Editing a nanobody against a bacterial carrier domain

A lone tryptophan sits in a loop of our target, a carrier domain-containing protein from Alphaproteobacteria. Its broad ring offers a surface to pack against, and its backbone offers hydrogen bonds. Here we follow a nanobody modelled against the site around it, one step at a time. All structures are computer models, and every effect on binding is predicted by scoring them, with nothing measured.

The target sequence is: MQPDAIYPQLGEIFREVFADPSLVITPDTKSSDISGWDSGRMIELIVAAETEFGIRFTTRDVDGMAKVADFVRLIAQKTGSAP

The starting nanobody is: EVQLLESGGGLVQPGGSLRLSCAASGFISIFSVLSWVRQAPGKGPEWVSGIFEDTDNTYYADSVQGRFTISRDNSKNTLYLQMNSLRAEDTAVYYCARAIFILDDDGREKEEVLSRGQGTLVTVSS

Modelled complex:
């Protein structure tokens, strides 16, 4: 799946998880850029992305996500090369 | 990869104080947390405290609540543990750890440690 299609869907996930219809993600978005970031919402983001895109993240994958661009890159990789 | 280096351990009398430091090199995932874990002689590891986003999102084990304070200096990428009112039971090797939150099989939040430093020894003895 191409990043251009991923960003709109991931953005909707962020808006739903944080209950903020005005929230906009960019490739450089980090946890410090988003009000209300906590452990529960982190887990919801990961689980929602796995469900929406039909993929699984390893702990190493999650550890490598310094910003939203890394999240999108991994989604693109896993949806583009799924067995 | 993040490298973690602890310092500040030593010998202190009961009721005393110590401040531990952990220097982190590299980036920290938007999904990970820095924490302190300790291991007393002959015991398994025990989670002590964690800091999630900044100093306002801190968590403590019941055994240290009100006596220990975790903090972070973002400009130095350094984690601190201020330990006050120390007790003999606090004697342990203290590790700085990098972890993520996951769901266990029961649907509960669980902190999974990804890496830790070599540790710094704290001895509380008269």
């Amino acid at each position: 799946m191409q990043p251009d299609a991923i960003y709109p869907q991931l953005g909707e996930i962020f808006r739903e998880v944080f209950a903020d219809p005005s929230l906009v993600i960019t490739p450089d978005t980090k946890s410090s850029d988003i009000s209300g970031w906590d452990s529960g919402r982190m887990i919801e983001l990961i689980v929602a992305a796995e469900t929406e895109f039909g993929i699984r993240f390893t702990t190493r994958d999650v550890d490598g996500m310094a910003k939203v661009a890394d999240f999108v890159r991994l989604i693109a990789q896993k949806t583009g090369s799924a067995p | 990869e993040v490298q973690l280096l602890e310092s500040g351990g030593g010998l202190v009398q009961p009721g005393g104080s110590l401040r531990l430091s952990c220097a982190a090199s590299g980036f920290i995932s938007i999904f990970s947390v820095l924490s302190w874990v300790r291991q007393a002689p002959g015991k398994g590891p025990e989670w002590v405290s964690g800091i999630f986003e900044d100093t306002d999102n801190t968590y403590y084990a019941d055994s240290v609540q009100g006596r220990f304070t975790i903090s972070r200096d973002n400009s130095k990428n350094t984690l601190y543990l201020q330990m006050n009112s120390l007790r003999a039971e606090d004697t342990a090797v203290y590790y700085c750890a990098r972890a993520i939150f996951i769901l266990d099989d029961d649907g509960r939040e669980k902190e999974e440690v990804l890496s830790r430093g070599q540790g710094t020894l704290v001895t509380v003895s008269s």

Residues are numbered sequentially along each chain, without an antibody numbering scheme. Of the nanobody's three binding loops, CDR1 sets Ile30 and Phe31 against that tryptophan, Trp37, and nearby hydrophobic residues. CDR2 rests Phe52 on target Asp38, Ser39 and Met42, while CDR3 covers target Ile43, Thr59 and Val62 and makes a salt bridge from Arg98 to target Asp63. Each step edits the best nanobody so far, which we call the template.

The first edit, Glu53Tyr in CDR2, is predicted to be neutral. The glutamate only grazes target Trp37 and Asp38, and the tyrosine only grazes target Ser31. Neither engages the site much, and the template keeps Glu53.

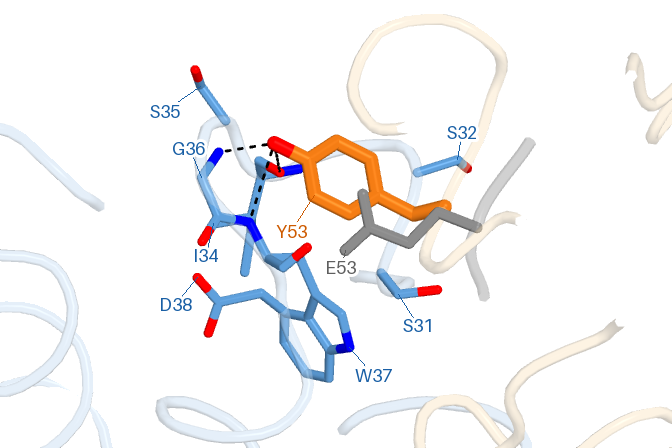
Glu53Tyr near target Ser31, Trp37 and Asp38, with the old side chain in gray, the new one in orange and target residues in blue. In every panel, a dashed line is a polar contact in that particular model; the text goes by what most predictions agree on, which may be fewer bonds.

Glu53Ile, at the same position, ranks worse. The variant cannot be placed on the target with confidence, and the glutamate's faint contacts do not explain why isoleucine is less acceptable than tyrosine. The edit is dropped.

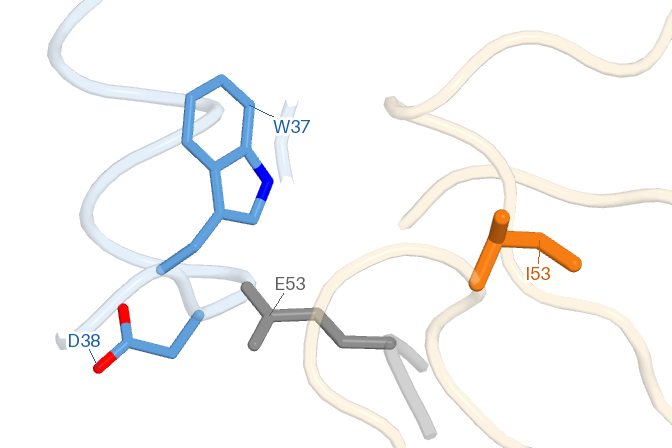
Glu53Ile laid onto the template's pose, beside target Trp37 and Asp38.

Ile30Met in CDR1 is predicted to be beneficial. The isoleucine lies against target Lys30, Ser31, Trp37, Met65, Ala66 and Lys67, with its backbone hydrogen bonded to Trp37 and Met65. Methionine keeps all of this and also reaches target Val68, which suggests that a longer, unbranched chain fits further into the site. Elsewhere, binder Ser29 gains a hydrogen bond to the backbone of target Asp63, and binder Asp54 bonds to target Ser31. Met30 enters the template.

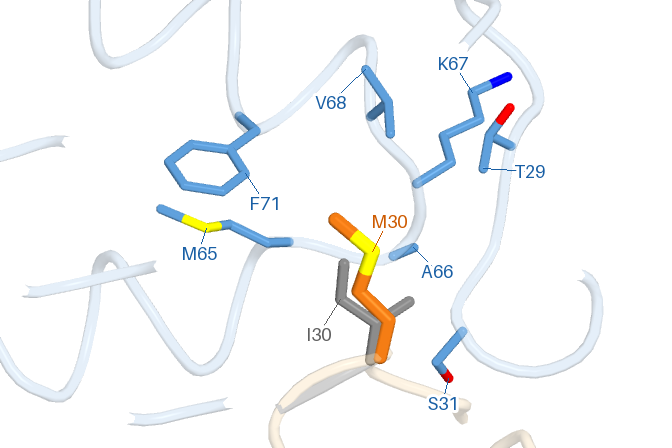
Ile30Met among target Ser31, Met65, Ala66, Lys67, Val68 and Phe71.

Next door, Phe31Tyr gives a far poorer predicted binder. The phenylalanine is surrounded by target Trp37, Met42, Leu45, Ile46, Val62, Met65 and Phe71, whereas the tyrosine variant finds no reliable binding mode. Tyrosine adds just a hydroxyl, but this hydrophobic pocket probably lacks the room or the polar partner for it. Phe31 stays.

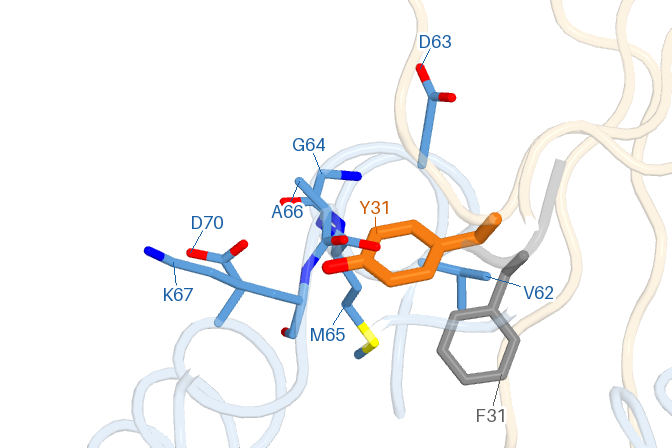
Phe31Tyr laid onto the template's pose, with target Val62, Asp63, Met65 and Ala66.

Ser29Phe, also in CDR1, is far inferior by the score. The serine sits against target Asp63 and hydrogen bonds to its backbone. With phenylalanine the model cannot settle on a complex, plausibly because the ring removes the hydroxyl and crowds a close approach between the chains. The template keeps its serine.

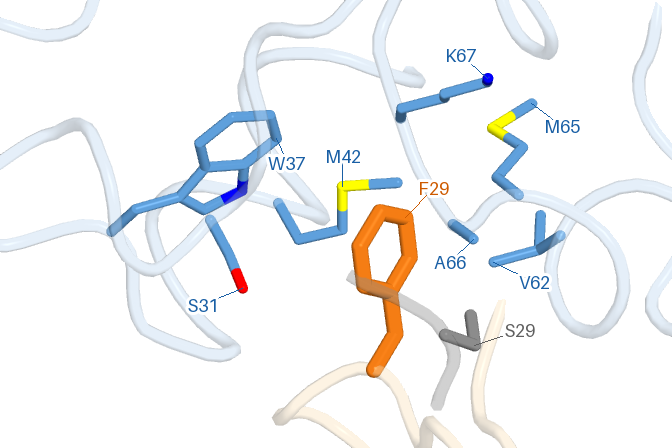
Ser29Phe with target Trp37, Met42, Val62 and Met65.

Together, Ile100Val and Ile102Val in CDR3 rank better. Val100 retains the contacts with target Thr59 and Val62 and adds Asp63. Position 102 stays peripheral, now brushing target Thr59 as well as Ile43. Binder Ser32 gains a hydrogen bond to Asp63, and binder Arg98 packs against the same aspartate. Smaller side chains may let the loops settle closer, though neither edit can be credited alone. Both are carried forward.

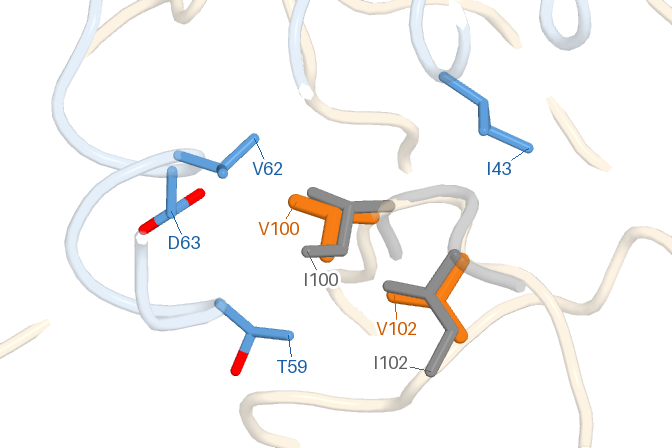
Ile100Val and Ile102Val beside target Ile43, Thr59, Val62 and Asp63.

Thr55Asn in CDR2 is predicted to be deleterious. Threonine rests on target Ser31 and Trp37, which the more polar asparagine only skims. Hydrogen bonds also disappear from binder Met30, Ser32 and Asp54 to target Ser31, Asp63 and Ser32, respectively. Threonine's compact, branched shape seems to help seat this edge of the interface, and it is retained.

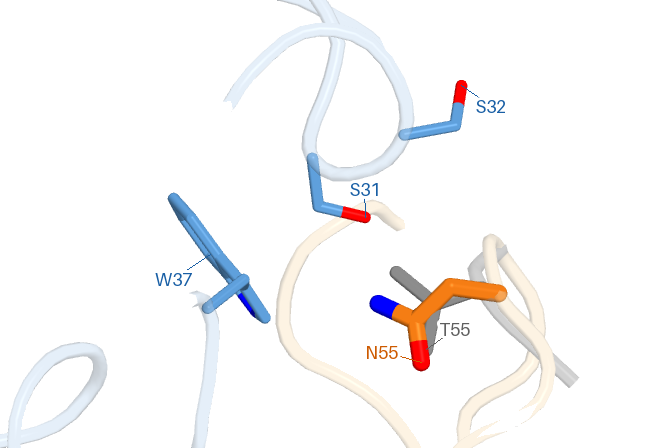
Thr55Asn next to target Ser31, Ser32 and Trp37.

The next step combines Phe52His, Asp54Gly and Thr55Asn in CDR2, and it ranks worse. His52 keeps the contact with target Met42 and trades Asp38 and Ser39 for packing and a hydrogen bond with Trp37. Asn55 bonds to the Trp37 backbone but loses threonine's packing. Gly54 gives up the aspartate's hydrogen bonds to target Ser31 and Ser32. That is a plausible cost, but Thr55Asn is already unfavorable alone, so the blame cannot be assigned. None of the edits is kept.

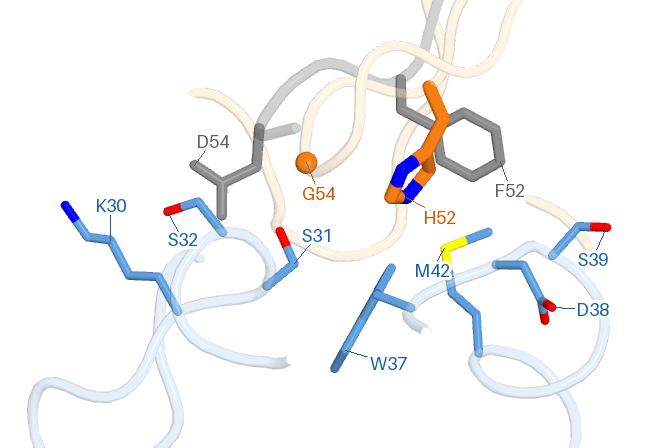
Phe52His and Asp54Gly with target Ser31, Ser32, Trp37 and Met42.

Ser29Lys, Phe31Val and Phe101Glu together rank far worse. In the template, these positions hydrogen bond to the backbone of target Asp63 and Met65, fill the hydrophobic pocket, and cover target Ser39, Met42 and Ile43, respectively. The variant has no dependable placement. Shrinking the pocket residue or putting a charge at either close contact could be responsible, and the template is unchanged.

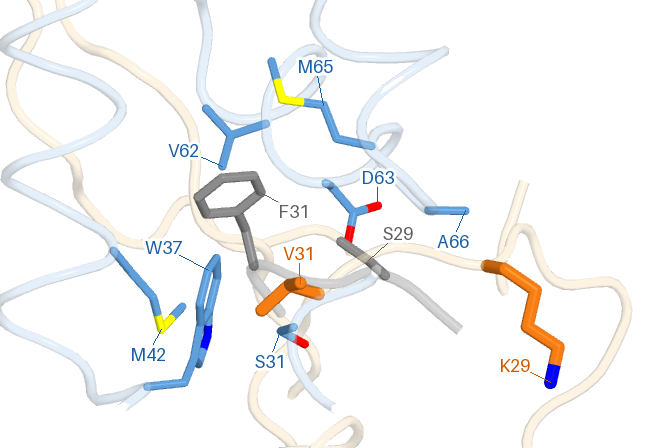
Phe31Val and Ser29Lys laid onto the template's pose, near target Trp37, Met42, Val62 and Asp63.

Ile28Val in CDR1 ranks about the same as the template. Either side chain makes only glancing contact with target Ala66, so the missing methyl group probably matters little. A hydrogen bond from the binder's Met30 backbone to target Ser31 is lost without evident cost. Ile28 remains.

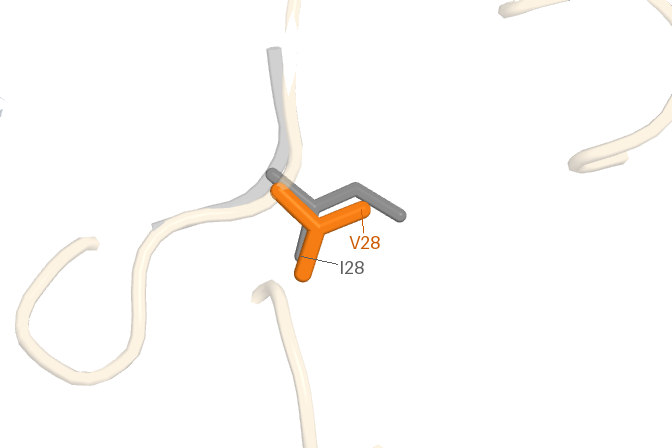
Ile28Val, with no target residue close enough to be drawn.

With Thr55Tyr, the nanobody is a poorer predicted binder. The large ring holds no lasting contact with the target, so threonine's packing on Ser31 and Trp37 is lost again. Binder Glu53 gains a hydrogen bond to target Ser31, but binder Met30 loses its bond there, and binder Ser29 and Ser32 lose theirs to target Asp63. As with asparagine, the disturbance appears to spread into CDR1. Thr55 stays.

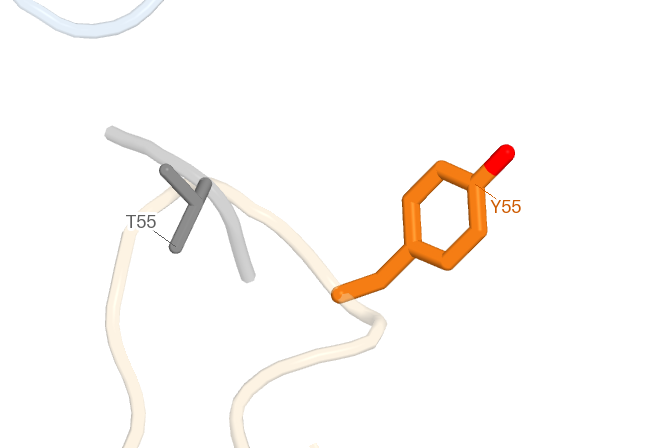
Thr55Tyr, with the old binder laid onto the new pose and no target residue near enough to show.

Pairing Met30Leu in CDR1 with Ala99Gly in CDR3 is predicted to be strongly deleterious. Methionine's extensive packing gives way to an uncertain complex, while Ala99 has no stable target contact to lose. Branched leucine may fit poorly, or glycine may loosen CDR3, and this step cannot separate the two. Both are discarded.

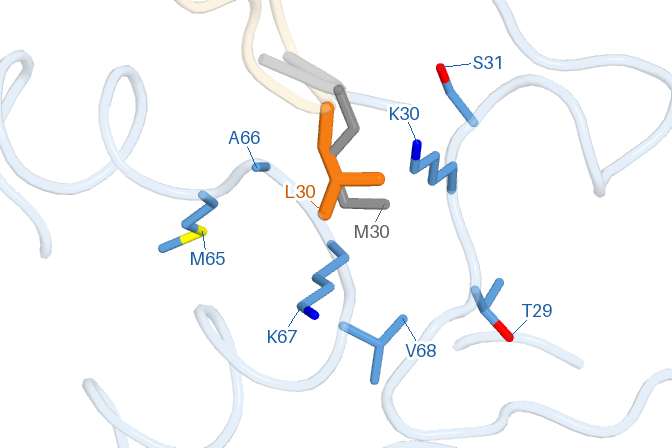
Met30Leu among target Lys30, Ser31, Met65, Lys67 and Val68.

Met30Phe, made alone, ranks far worse. Methionine fits between the target's Lys30 and Ser31 and its stretch from Met65 to Val68, but the phenylalanine variant cannot be positioned reliably. Hydrophobicity alone seems insufficient here, since a wide, rigid ring is unlikely to follow the path of a flexible chain. The template keeps Met30.

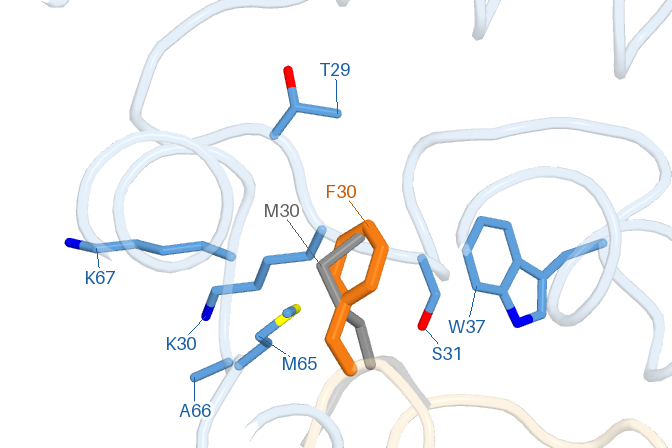
Met30Phe with target Lys30, Ser31, Trp37, Met65 and Lys67.

The combination of Phe27Leu, Phe31Val and Thr55Leu is far inferior by the score. It alters the binder's contact with target Gly64 and Ala66 at position 27, the pocket residue at 31, and the packing on target Ser31 and Trp37 at 55. No convincing complex emerges. Valine is probably too short to fill the pocket, but it is never tested alone. All three edits are dropped.

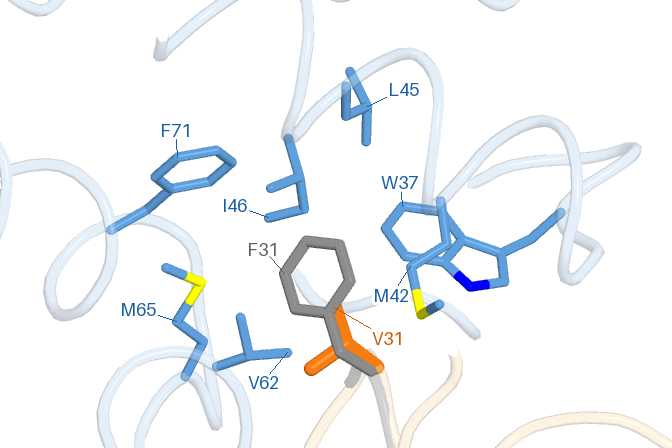
Phe31Val with target Trp37, Met42, Leu45, Ile46, Val62, Met65 and Phe71.

Ser32Ala, Asp54Gly and Leu114Ser, one edit in each loop, make a much poorer predicted binder. Alanine cannot form binder Ser32's side-chain hydrogen bond to target Asp63, and glycine lacks the carboxylate that holds target Ser31 and Ser32. The leucine lying on target Thr59 and Asp63 goes too. The resulting pose is uncertain, perhaps because polar contacts are removed in two places at once. The template stands.

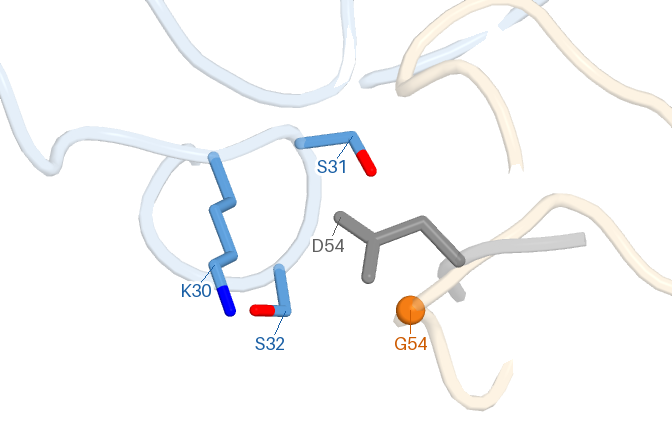
Asp54Gly beside target Lys30, Ser31 and Ser32.

Phe52His, Glu109Arg and Leu114Ser together are superior by the score. His52 lies against target Trp37 and Met42, leaving Asp38 and Ser39, while binder Tyr59 now packs against Ser39 and bonds to its backbone. In CDR3, Arg109 keeps a hydrogen bond to target Ser39 but loses the glutamate's contacts with Gly40 and Ile43. Ser114 trades packing on target Thr59 for a hydrogen bond to Asp63, a natural partner for a hydroxyl.

All three join the template, with no way to divide the credit. Phe52His and Leu114Ser each appear in an earlier losing combination, a reminder that a group's result says little about any one member.

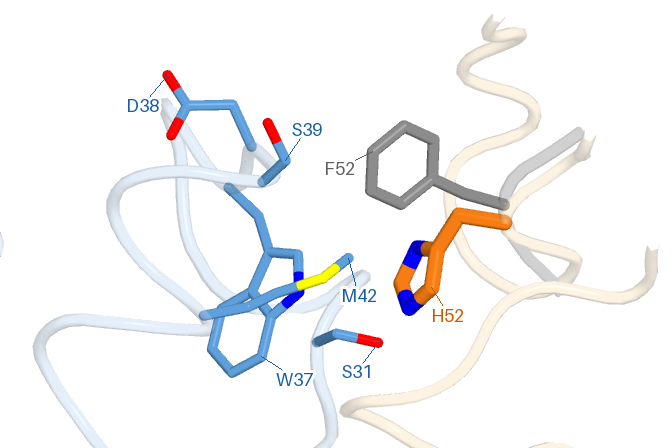
Phe52His near target Trp37, Asp38, Ser39 and Met42.

Ala99Thr in CDR3 is predicted to be beneficial. Neither residue makes persistent contact with the target, so direct contacts do not explain the gain. Binder Met30 now reaches target Phe71, while binder Phe27 and Asp54 lose packing on target Ala66 and Ser31, respectively, and binder Ser29 loses its bond to the Asp63 backbone. Threonine may shift how the loops sit, and it is kept.

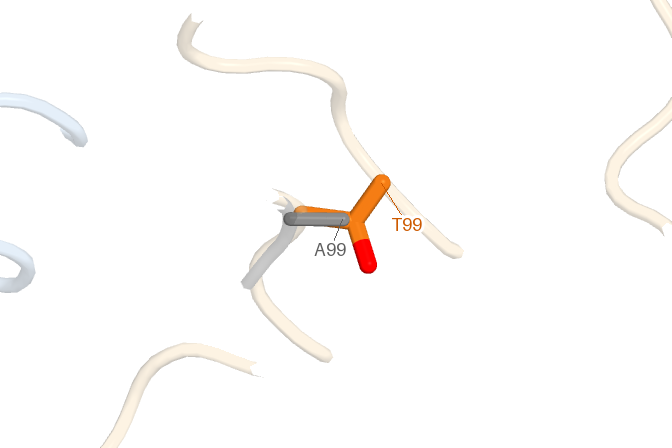
Ala99Thr, with no target residue within drawing distance.

The best design overall carries Ile30Met, Phe52His, Ala99Thr, Ile100Val, Ile102Val, Glu109Arg and Leu114Ser. It ranks far better than the start, and its interface is predicted with confidence.

Its sequence is: EVQLLESGGGLVQPGGSLRLSCAASGFISMFSVLSWVRQAPGKGPEWVSGIHEDTDNTYYADSVQGRFTISRDNSKNTLYLQMNSLRAEDTAVYYCARTVFVLDDDGRRKEEVSSRGQGTLVTVSS

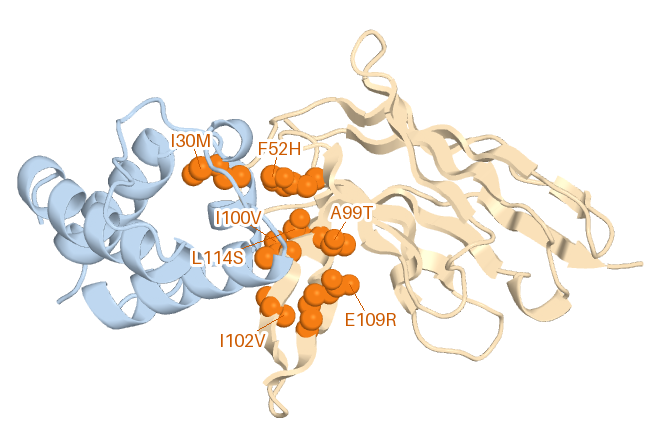
The whole final complex, with the target in pale blue, the binder in pale orange and side chains that differ from the start as orange spheres.

Against this target, the predictions favor a hydrophobic anchor in CDR1: phenylalanine at 31 for the pocket beside target Trp37, and flexible methionine at 30 to reach target Val68 and Phe71. Around it they favor small polar side chains, with binder Ser29 bonding to the target backbone, Ser32 and Ser114 joining Arg98 at target Asp63, Asp54 holding target Ser31 and Ser32, and Thr55 resting on Trp37. In CDR3, the preferred design lays Val100 on target Thr59 and Val62, covers target Ile43 with Phe101 and Leu103, and has threonine at 99.

The predictions disfavor an aromatic ring at binder position 29 or 30, a hydroxyl on the ring at 31, isoleucine at 53, and asparagine or tyrosine at 55. They also count against combinations that shrink Phe31 or strip away the hydrogen-bonding side chains around the hydrophobic center.